# An antibody Fv against a phage virion structural protein

The binder covered a patch of a virion structural protein from an unclassified Caudoviricetes phage, where a helix and neighbouring strands presented a tryptophan and several valines among charged side chains. Every structure and binding outcome described here came from computation, not measurement.

Target sequence: MSLAGAILISTTIVSGIYAGGSSETTTKMESIDSCWKAVGAIQDTTAANGTKVKVVRTQAGVVLEYEFDNKNIRREMSCVSM

Starting Fv: VH: QVQLQHSGGGLEQPGGSLRISCAASGFSFSNTYMSWVRQAPGKGLQWVSTIARGGSSAHYADSVRGRFTVSRDTSKNMVYLQMNSLRVEDTALYYCVKDNSGFDFWGQGTLVTVSS VL: DIQMTQSPATLSVSPGETVTLSCRASQSVEDYVAWYRHKAGQAPMILVSGGSTLQSGAPARFSGSGYGTEFTLTITSLQSEDFAVYYCLQWREYPFTFGQGTKVEVK

The predicted pose of the binder on its target:
């Protein structure tokens, strides 16, 4: 427990005409600061092709809401210190 | 104790540039959004800009987009607002704000005056 | 952009009275609303966030209510320091927007 790091937790929820699915990933990050930089990069990449992305701030982190391939995508991301 | 210490400010001519700064302490700076809010003489409060945690995402009011740049230096606990192409209507008291679920702590502000 | 409309613009009241200030959003902001007291010559002070959560250091006489588009701030038993301008803020989505303010002044 001597070295500080962070975990990026990402949960993606897909919905549409019928029930979608969800998935969760965790990624080790070198620091809390690098974790938030990664969140920003994901946000930028998500919006890159003119996709309209709503950015919603939450207690734990950030939620991206957007539409892709006629599906509603909600991507929830947070950074937790190790 | 949360502290937000302003520096910079002053008088500038239209078309000029100025950088204002804010030194933060007493909270987890790297895990906190930072914002700038201004108040022109006789006017209400106006949100100007927000810099996200990590410093890779910034947002701006339409009135300043393309002219102002917000940035942060996590190693120094500093927030900056670079103001280019200044206009008379940018004259205001500029507040640095801790942005944790609303603007929960405000610095005392620094005055920026833009006049010929 | 989301407009925040405050009412009334000015409220003239006596110390010790209870008042209610209103803020309306042009579209739902859920509970992403905060209230501030702004006395001349001082930085704004947060009172309530999350629609109804009293913030640390805010006096207990303040309470907030609302969700969606309609929000209120209630001040019970007004004190001398409460004669000030009050602002609501939505921070649900960018650009973040303040209401135009409600001035509470002594009658």
């Amino acid at each position: 427990m001597s070295l500080a790091g962070a975990i990026l937790i990402s949960t993606t929820i897909v919905s549409g005409i019928y029930a979608g699915g969800s998935s969760e990933t965790t990624t080790k990050m070198e620091s809390i600061d690098s974790c938030w930089k990664a969140v920003g990069a994901i946000q930028d990449t998500t919006a890159a092709n003119g996709t309209k992305v709503k950015v919603v701030r939450t207690q734990a982190g950030v939620v991206l809401e957007y539409e892709f391939d006629n599906k509603n995508i909600r991507r929830e991301m947070s950074c937790v210190s190790m | 104790q949360v502290q937000l210490q302003h520096s910079g400010g002053g008088l500038e001519q239209p078309g000029g540039s100025l950088r204002i700064s804010c030194a933060a302490s007493g909270f987890s700076f790297s895990n906190t959004y930072m914002s700038w809010v201004r108040q022109a003489p006789g006017k209400g409060l106006q949100w100007v800009s927000t810099i996200a945690r990590g410093g890779s995402s910034a947002h701006y009011a339409d009135s300043v987009r393309g002219r102002f740049t917000v940035s942060r230096d996590t190693s120094k606990n500093m927030v900056y607002l670079q103001m280019n192409s200044l206009r008379v209507e940018d004259t205001a008291l500029y507040y640095c704000v801790k942005d944790n679920s609303g603007f929960d702590f405000w610095g005392q502000g620094t005055l920026v005056t833009v006049s010929s | 952009d989301i407009q925040m409309t405050q009412s009334p613009a000015t409220l003239s009241v006596s110390p010790g009275e209870t008042v209610t200030l209103s803020c309306r959003a042009s579209q739902s902001v859920e509970d992403y609303v905060a209230w501030y007291r702004h006395k001349a010559g001082q930085a704004p002070m947060i009172l309530v966030s999350g629609g109804s959560t009293l913030q640390s250091g805010a006096p207990a006489r303040f309470s907030g209510s609302g969700y969606g588009t309609e929000f209120t701030l209630t001040i019970t038993s007004l004190q001398s320091e409460d004669f000030a301008v009050y602002y609501c803020l939505q921070w649900r989505e960018y650009p973040f927007t303040f209401g135009q303010g409600t001035k509470v002044e002594v009658k």

Binder residues are marked HC (heavy chain) or LC (light chain), and numbering runs sequentially along each chain.

On the target helix, Trp36 initially met HC Asn31 and HC Arg53, while Asp33, the Lys37 backbone and Gln43 formed hydrogen bonds with HC Thr74, Ser56 and Ser57, respectively. On the strands, target Arg57 paired with HC Asp99, lay against HC Tyr33 and LC Phe96, and bonded through its backbone to LC Tyr32. LC Arg92 rested on target Val56, and LC Glu93 formed a salt bridge with target Lys54.

## Mutant 1

Compared with the starting design, the binder carrying HC glycine 54 to serine and HC serine 101 to tyrosine gained predicted affinity. HC Ser54 hydrogen-bonded to target Asp33, which glycine had only brushed, and the HC Tyr101 ring reached target Thr58 and Gln59. Either addition may have outweighed the loss of the HC Ser56 hydrogen bond. Both were carried forward in the running best.

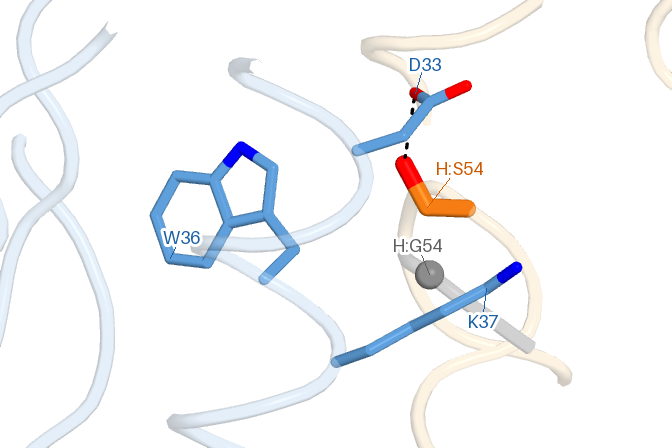
HC glycine 54 to serine, with the old residue gray, the new one orange, and target Asp33, Trp36 and Lys37 blue. The close-ups each come from a single predicted structure, whose polar contacts are dashed; some don't hold up in repeat predictions, and the text doesn't count them.

## Mutant 2

With HC serine 54 to threonine and LC tyrosine 94 to phenylalanine, the Fv was predicted to associate far less readily than the running best. One substitution added a methyl group beside target Asp33, and the other removed a hydroxyl from the ring lying on target Val55. No reliable complex emerged to show which mattered.

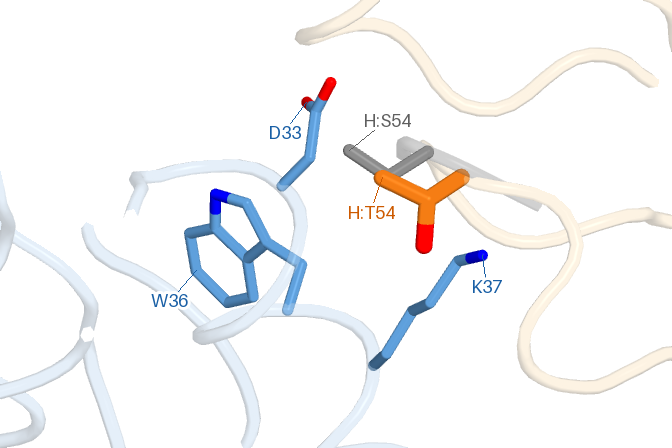
HC serine 54 to threonine, beside target Asp33, Trp36 and Lys37.

## Mutant 3

After HC aspartate 99 to proline and LC arginine 92 to glutamine, computed affinity decreased sharply. The old side chains had formed salt bridges with target Arg57 and Glu65, respectively. Neutral replacements could preserve neither, a plausible reason why the binder could not be placed with confidence.

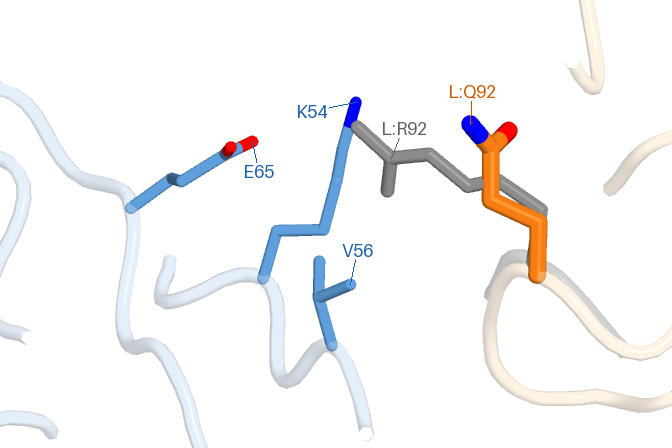
LC arginine 92 to glutamine, overlaid on the earlier pose near target Lys54, Val56 and Glu65.

## Mutant 4

For HC serine 56 to arginine, LC arginine 92 to lysine and LC tyrosine 94 to tryptophan, the prediction was a steep decline from the running best. The original residues had rested on target Trp36, Val56 and Val55, respectively. The two bulkier replacements may have crowded the interface, but the modelled arrangement was too uncertain to tell.

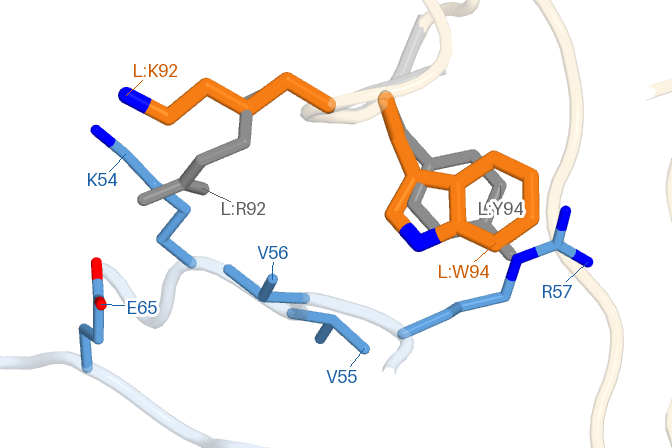
LC arginine 92 to lysine and tyrosine 94 to tryptophan, overlaid on the earlier pose near target Lys54 to Arg57 and Glu65.

## Mutant 5

Relative to the running best, the binder carrying HC aspartate 99 to asparagine and HC tyrosine 101 to phenylalanine lost much of its predicted affinity. No dependable pose was found. Phenylalanine retained the ring that had covered target Thr58 and Gln59, whereas asparagine lacked the charge that had paired with target Arg57, making it the likelier cause.

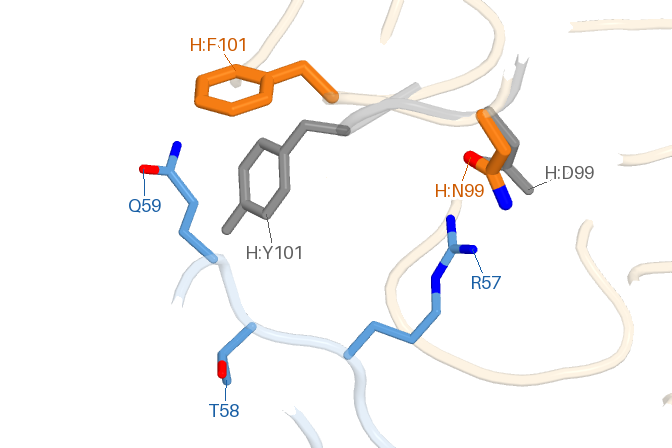
HC tyrosine 101 to phenylalanine and aspartate 99 to asparagine, overlaid on the earlier pose near target Arg57, Thr58 and Gln59.

## Mutant 6

The mutant combining HC histidine 59 to valine with LC phenylalanine 96 to glutamate was expected to bind far less readily. The histidine had only grazed target Gln43 and Val55, while the phenylalanine had supported target Arg57. Glutamate could in principle pair with arginine, but without a trustworthy structure the loss went unexplained.

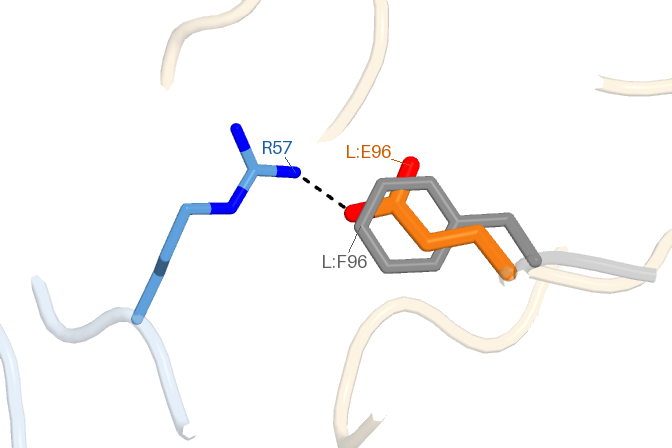
LC phenylalanine 96 to glutamate, beside target Arg57.

## Mutant 7

With HC serine 54 to glycine and HC aspartate 99 to glutamate, modelled affinity fell greatly. Glycine surrendered the hydrogen bond to target Asp33, although HC Thr74 supplied another. Glutamate kept the salt bridge to target Arg57, and LC Tyr94 gained a bond there, yet LC Tyr32 and LC Arg92 lost their contacts. The longer acid may have shifted the light chain's seating.

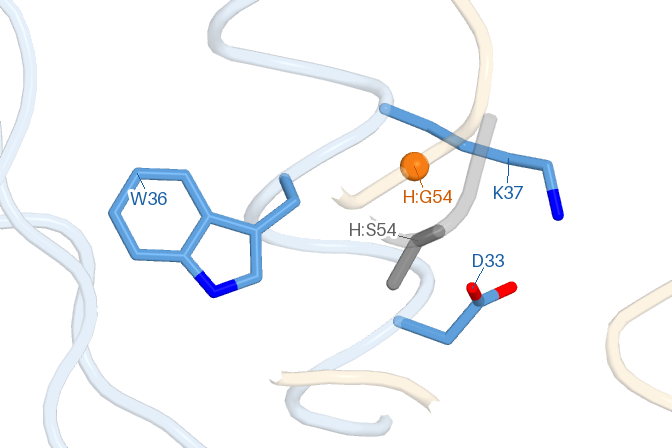
HC serine 54 to glycine, beside target Asp33, Trp36 and Lys37.

## Mutant 8

HC serine 57 to threonine and LC phenylalanine 96 to leucine brought a large predicted decline from the running best. The serine had made only glancing contact with target Gln43. Leucine lacked the flat aromatic face that had met target Arg57, a possible cost, though the new complex was too poorly defined to confirm it.

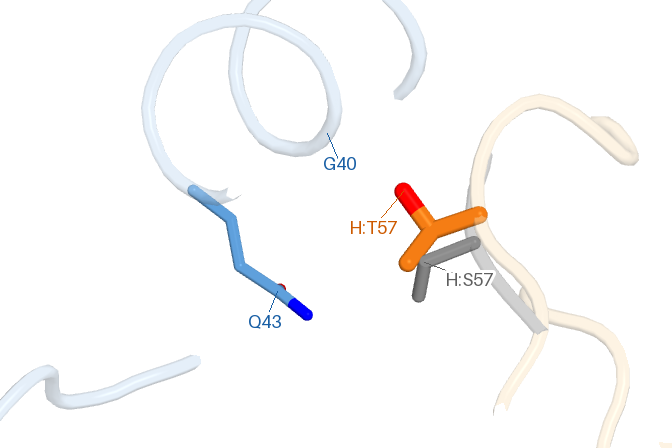
HC serine 57 to threonine, beside target Gly40 and Gln43.

## Mutant 9

Against the running best, the binder carrying HC serine 57 to glutamate, HC histidine 59 to tryptophan and LC phenylalanine 96 to asparagine showed a severe loss of computed affinity. It had no convincing placement. Added bulk near target Gln43 or removal of the ring beside target Arg57 could have been responsible.

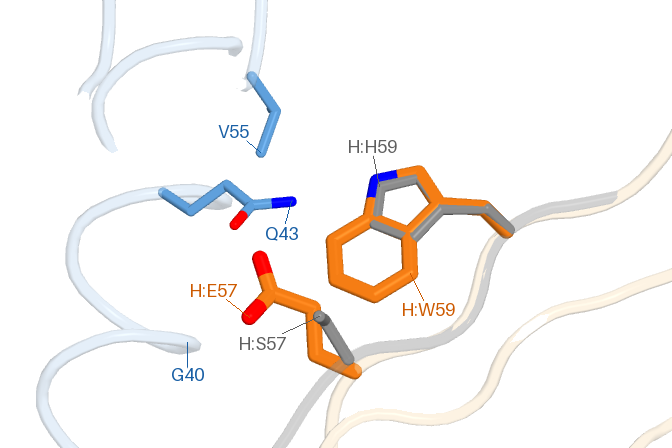
HC serine 57 to glutamate and histidine 59 to tryptophan, overlaid on the earlier pose near target Gly40, Gln43 and Val55.

## Mutant 10

Given HC arginine 53 to glutamine and LC phenylalanine 96 to methionine, the Fv was predicted to associate much less readily. Each substitution removed half of an arginine–aromatic pairing, the first with target Trp36 and the second with target Arg57. Such pairs can provide cation–π attraction, but no reliable model showed what replaced them.

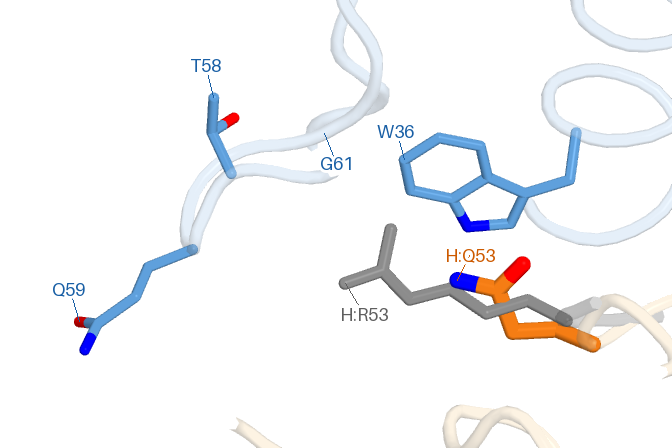
HC arginine 53 to glutamine, overlaid on the earlier pose near target Trp36, Thr58, Gln59 and Gly61.

## Mutant 11

Following LC tyrosine 32 to glutamine and LC glutamate 93 to aspartate, predicted affinity decreased. The tyrosine had bonded to the target Arg57 backbone, and the glutamate had paired with target Lys54. Neither replacement held a steady contact, perhaps for lack of reach. The LC Arg92 salt bridge and the packing of LC Tyr94 against target Val55 also disappeared.

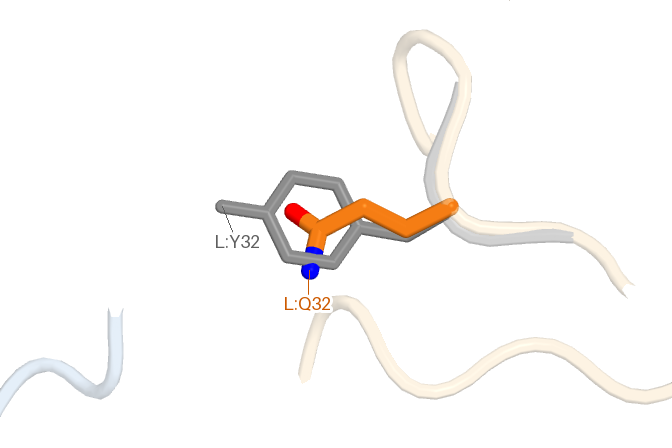
LC tyrosine 32 to glutamine, with the old binder overlaid on the new pose and no target residue close enough to draw.

## Mutant 12

For HC arginine 53 to glycine and LC arginine 92 to histidine, the computed result was a marked decline from the running best. Glycine left no side chain to cover target Trp36, and histidine, short and mostly neutral, seemed ill suited to the former salt bridge with target Glu65. The binding geometry remained uncertain.

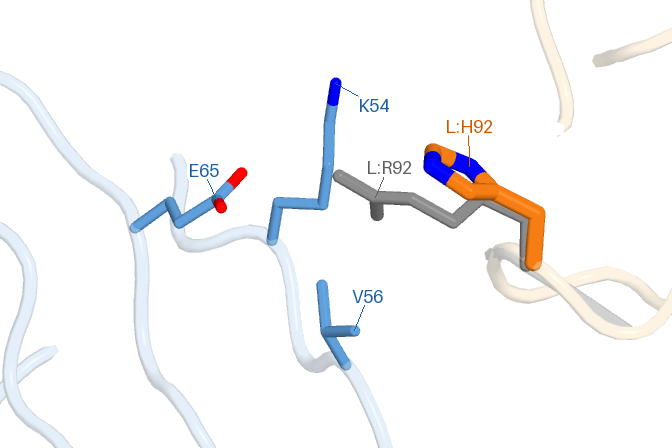
LC arginine 92 to histidine, overlaid on the earlier pose near target Lys54, Val56 and Glu65.

## Mutant 13

Compared with the running best, the binder carrying HC arginine 53 to leucine and HC aspartate 99 to serine showed a large loss of predicted affinity. No credible pose resulted. Leucine might still have offered target Trp36 a nonpolar surface, but serine could not replace the charge facing target Arg57.

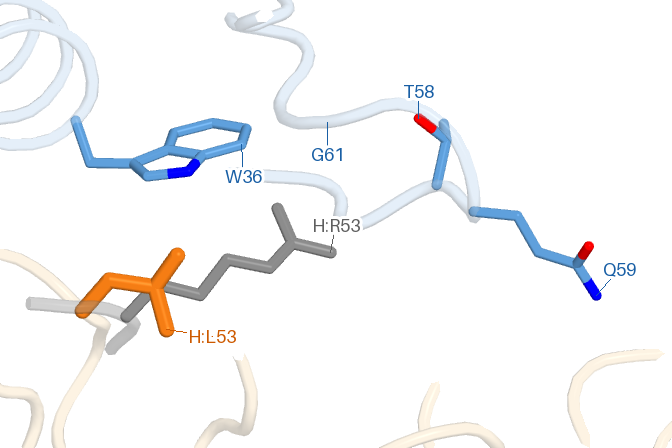
HC arginine 53 to leucine, overlaid on the earlier pose near target Trp36, Thr58, Gln59 and Gly61.

## Mutant 14

With LC arginine 92 to glutamine and LC phenylalanine 96 to aspartate, the Fv was predicted to associate more readily than the running best. LC Asp96 replaced ring packing with a salt bridge to target Arg57. LC Gln92 gave up target Val56 and Glu65 for a hydrogen bond to target Lys54. HC Thr50 and LC Trp91 gained contacts with target Arg57, while LC Tyr32 lost its bond there and HC Ser54 moved from target Asp33 to Lys37.

Added charge complementarity plausibly helped. The contrast with glutamate in mutant 6 could reflect side-chain length or the accompanying substitutions. The glutamine's acceptance here also pointed to proline as the liability in mutant 3. Both substitutions were carried forward.

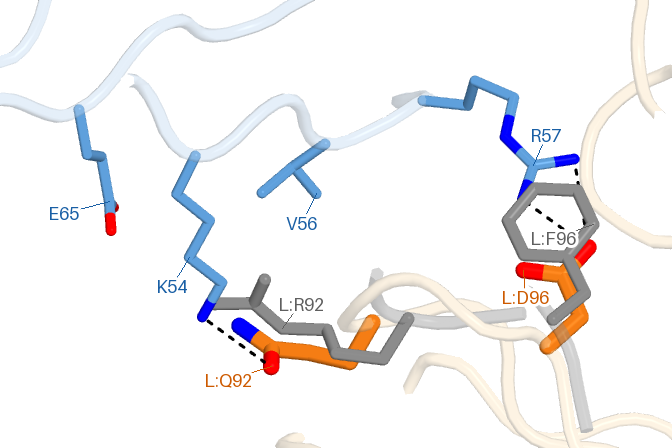
LC arginine 92 to glutamine and phenylalanine 96 to aspartate, beside target Lys54, Val56, Arg57 and Glu65.

## Mutant 15

After HC arginine 53 to glycine and LC glutamate 93 to aspartate, modelled affinity decreased. These positions lost their packing against target Trp36 and salt bridge to target Lys54, and the binder adopted a different pose. The glycine now merely skimmed target Gln43 and Asp44, and the aspartate target Lys52.

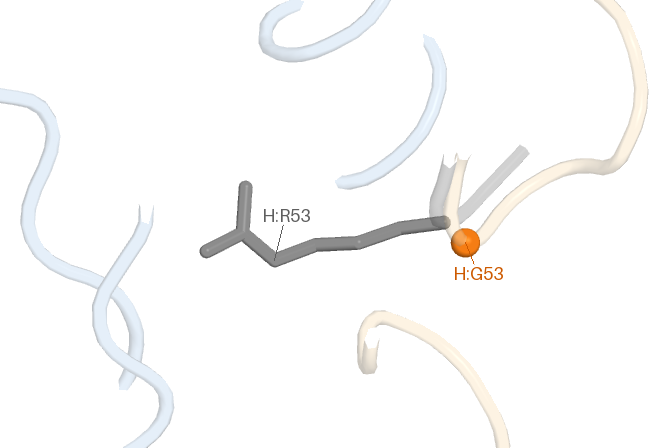
HC arginine 53 to glycine, with the old binder overlaid on the new pose and no target residue close enough to draw.

## Mutant 16

HC serine 54 to tyrosine and LC tyrosine 94 to aspartate gave a predicted decline from the running best. HC Tyr54 spread over target Ile32, Asp33 and Trp36, where serine had met Trp36 and Lys37. LC Asp94, however, lost the old ring's packing against target Val55 and Arg57 and its hydrogen bond to the latter. HC Thr50 also left target Arg57, and these losses apparently outweighed any gain on the helix.

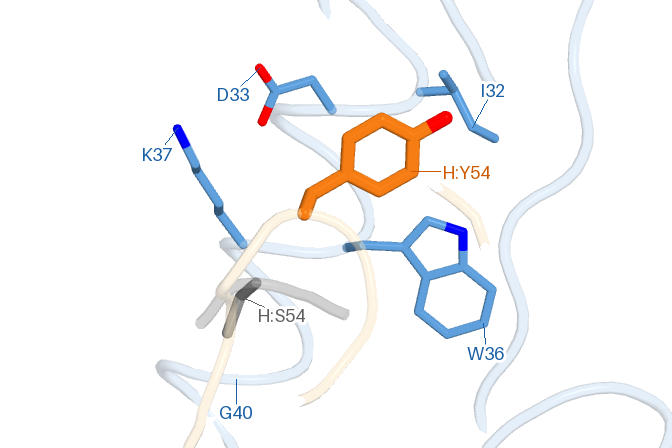
HC serine 54 to tyrosine, beside target Ile32, Asp33, Trp36, Lys37 and Gly40.

## Mutant 17

Relative to the running best, the binder carrying HC tyrosine 33 to phenylalanine, LC tryptophan 91 to phenylalanine and LC glutamate 93 to aspartate suffered a large loss of computed affinity. HC Phe33 kept target Arg57 and added Val62. LC Phe91, lacking the indole NH, lost the hydrogen bond to the target Arg57 backbone and most of its packing, and HC Thr50 disengaged too. LC Asp93 touched target Lys54 without a salt bridge. The light-chain substitutions therefore seemed the costlier ones.

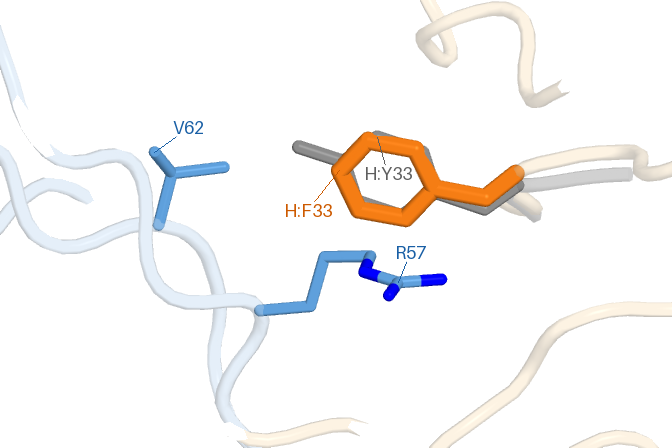
HC tyrosine 33 to phenylalanine, beside target Arg57 and Val62.

## Mutant 18

With HC tyrosine 33 to phenylalanine, HC alanine 52 to phenylalanine and HC arginine 53 to proline, predicted affinity increased. Where alanine had made no lasting contact, HC Phe52 lay against target Val55, Arg57 and Val62. HC Phe33 kept target Arg57 and added Trp36 and Gly61, while HC Pro53 preserved contact with target Trp36. HC Asn31 gained a hydrogen bond to the target Cys79 backbone, and HC Ser54 returned from target Lys37 to Asp33. Greater burial of nonpolar surface was a likely explanation, although no substitution was tested alone. All three were kept.

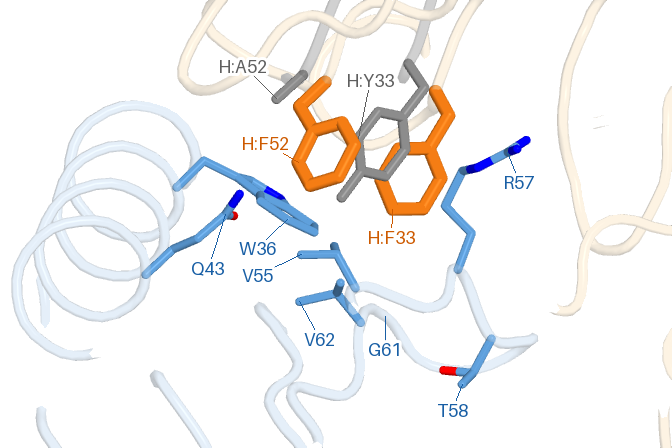
HC tyrosine 33 to phenylalanine and alanine 52 to phenylalanine, among target residues including Trp36, Val55, Arg57, Gly61 and Val62.

## The resulting design and the target's preferences

Mutant 18 was the overall best, with a confidently modelled interface and far better predicted binding than the start. It combined HC Phe33, Phe52, Pro53, Ser54 and Tyr101 with LC Gln92 and Asp96.

Final Fv: VH: QVQLQHSGGGLEQPGGSLRISCAASGFSFSNTFMSWVRQAPGKGLQWVSTIFPSGSSAHYADSVRGRFTVSRDTSKNMVYLQMNSLRVEDTALYYCVKDNYGFDFWGQGTLVTVSS VL: DIQMTQSPATLSVSPGETVTLSCRASQSVEDYVAWYRHKAGQAPMILVSGGSTLQSGAPARFSGSGYGTEFTLTITSLQSEDFAVYYCLQWQEYPDTFGQGTKVEVK

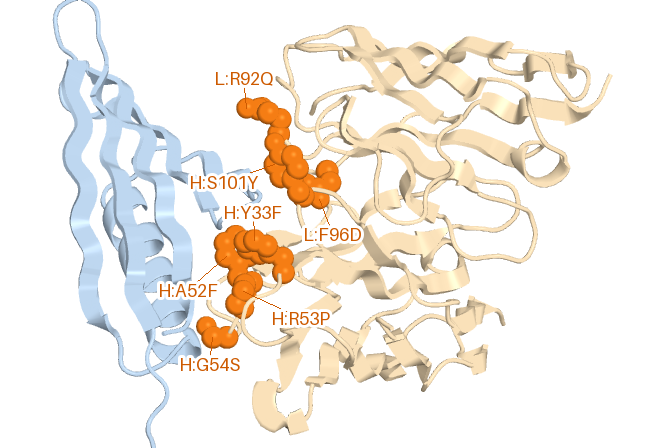
The final complex, with the target pale blue, the binder pale orange, and side chains that differ from the start as orange spheres.

The predictions favored surrounding target Arg57 with short acids at HC 99 and LC 96 and aromatic rings at HC 33, HC 52, LC 91 and LC 94. Tryptophan and tyrosine at the last two positions also supplied hydrogen bonds. Target Lys54 was best served by glutamine at LC 92 and glutamate at LC 93.

On the helix, the favored design met target Trp36 with a hydrogen bond from HC Asn31 and packing from HC 33 and HC 53, where a positive charge was dispensable. A small polar residue at HC 54 faced target Asp33, and tyrosine at HC 101 covered the target loop at Thr58 and Gln59.

Because substitutions always came in groups, the cautions remained inferences. The predictions disfavored replacing HC Asp99, even with glutamate, shortening LC Glu93, placing glycine at HC 53, and removing the hydrogen-bonding groups of LC Trp91 or LC Tyr94.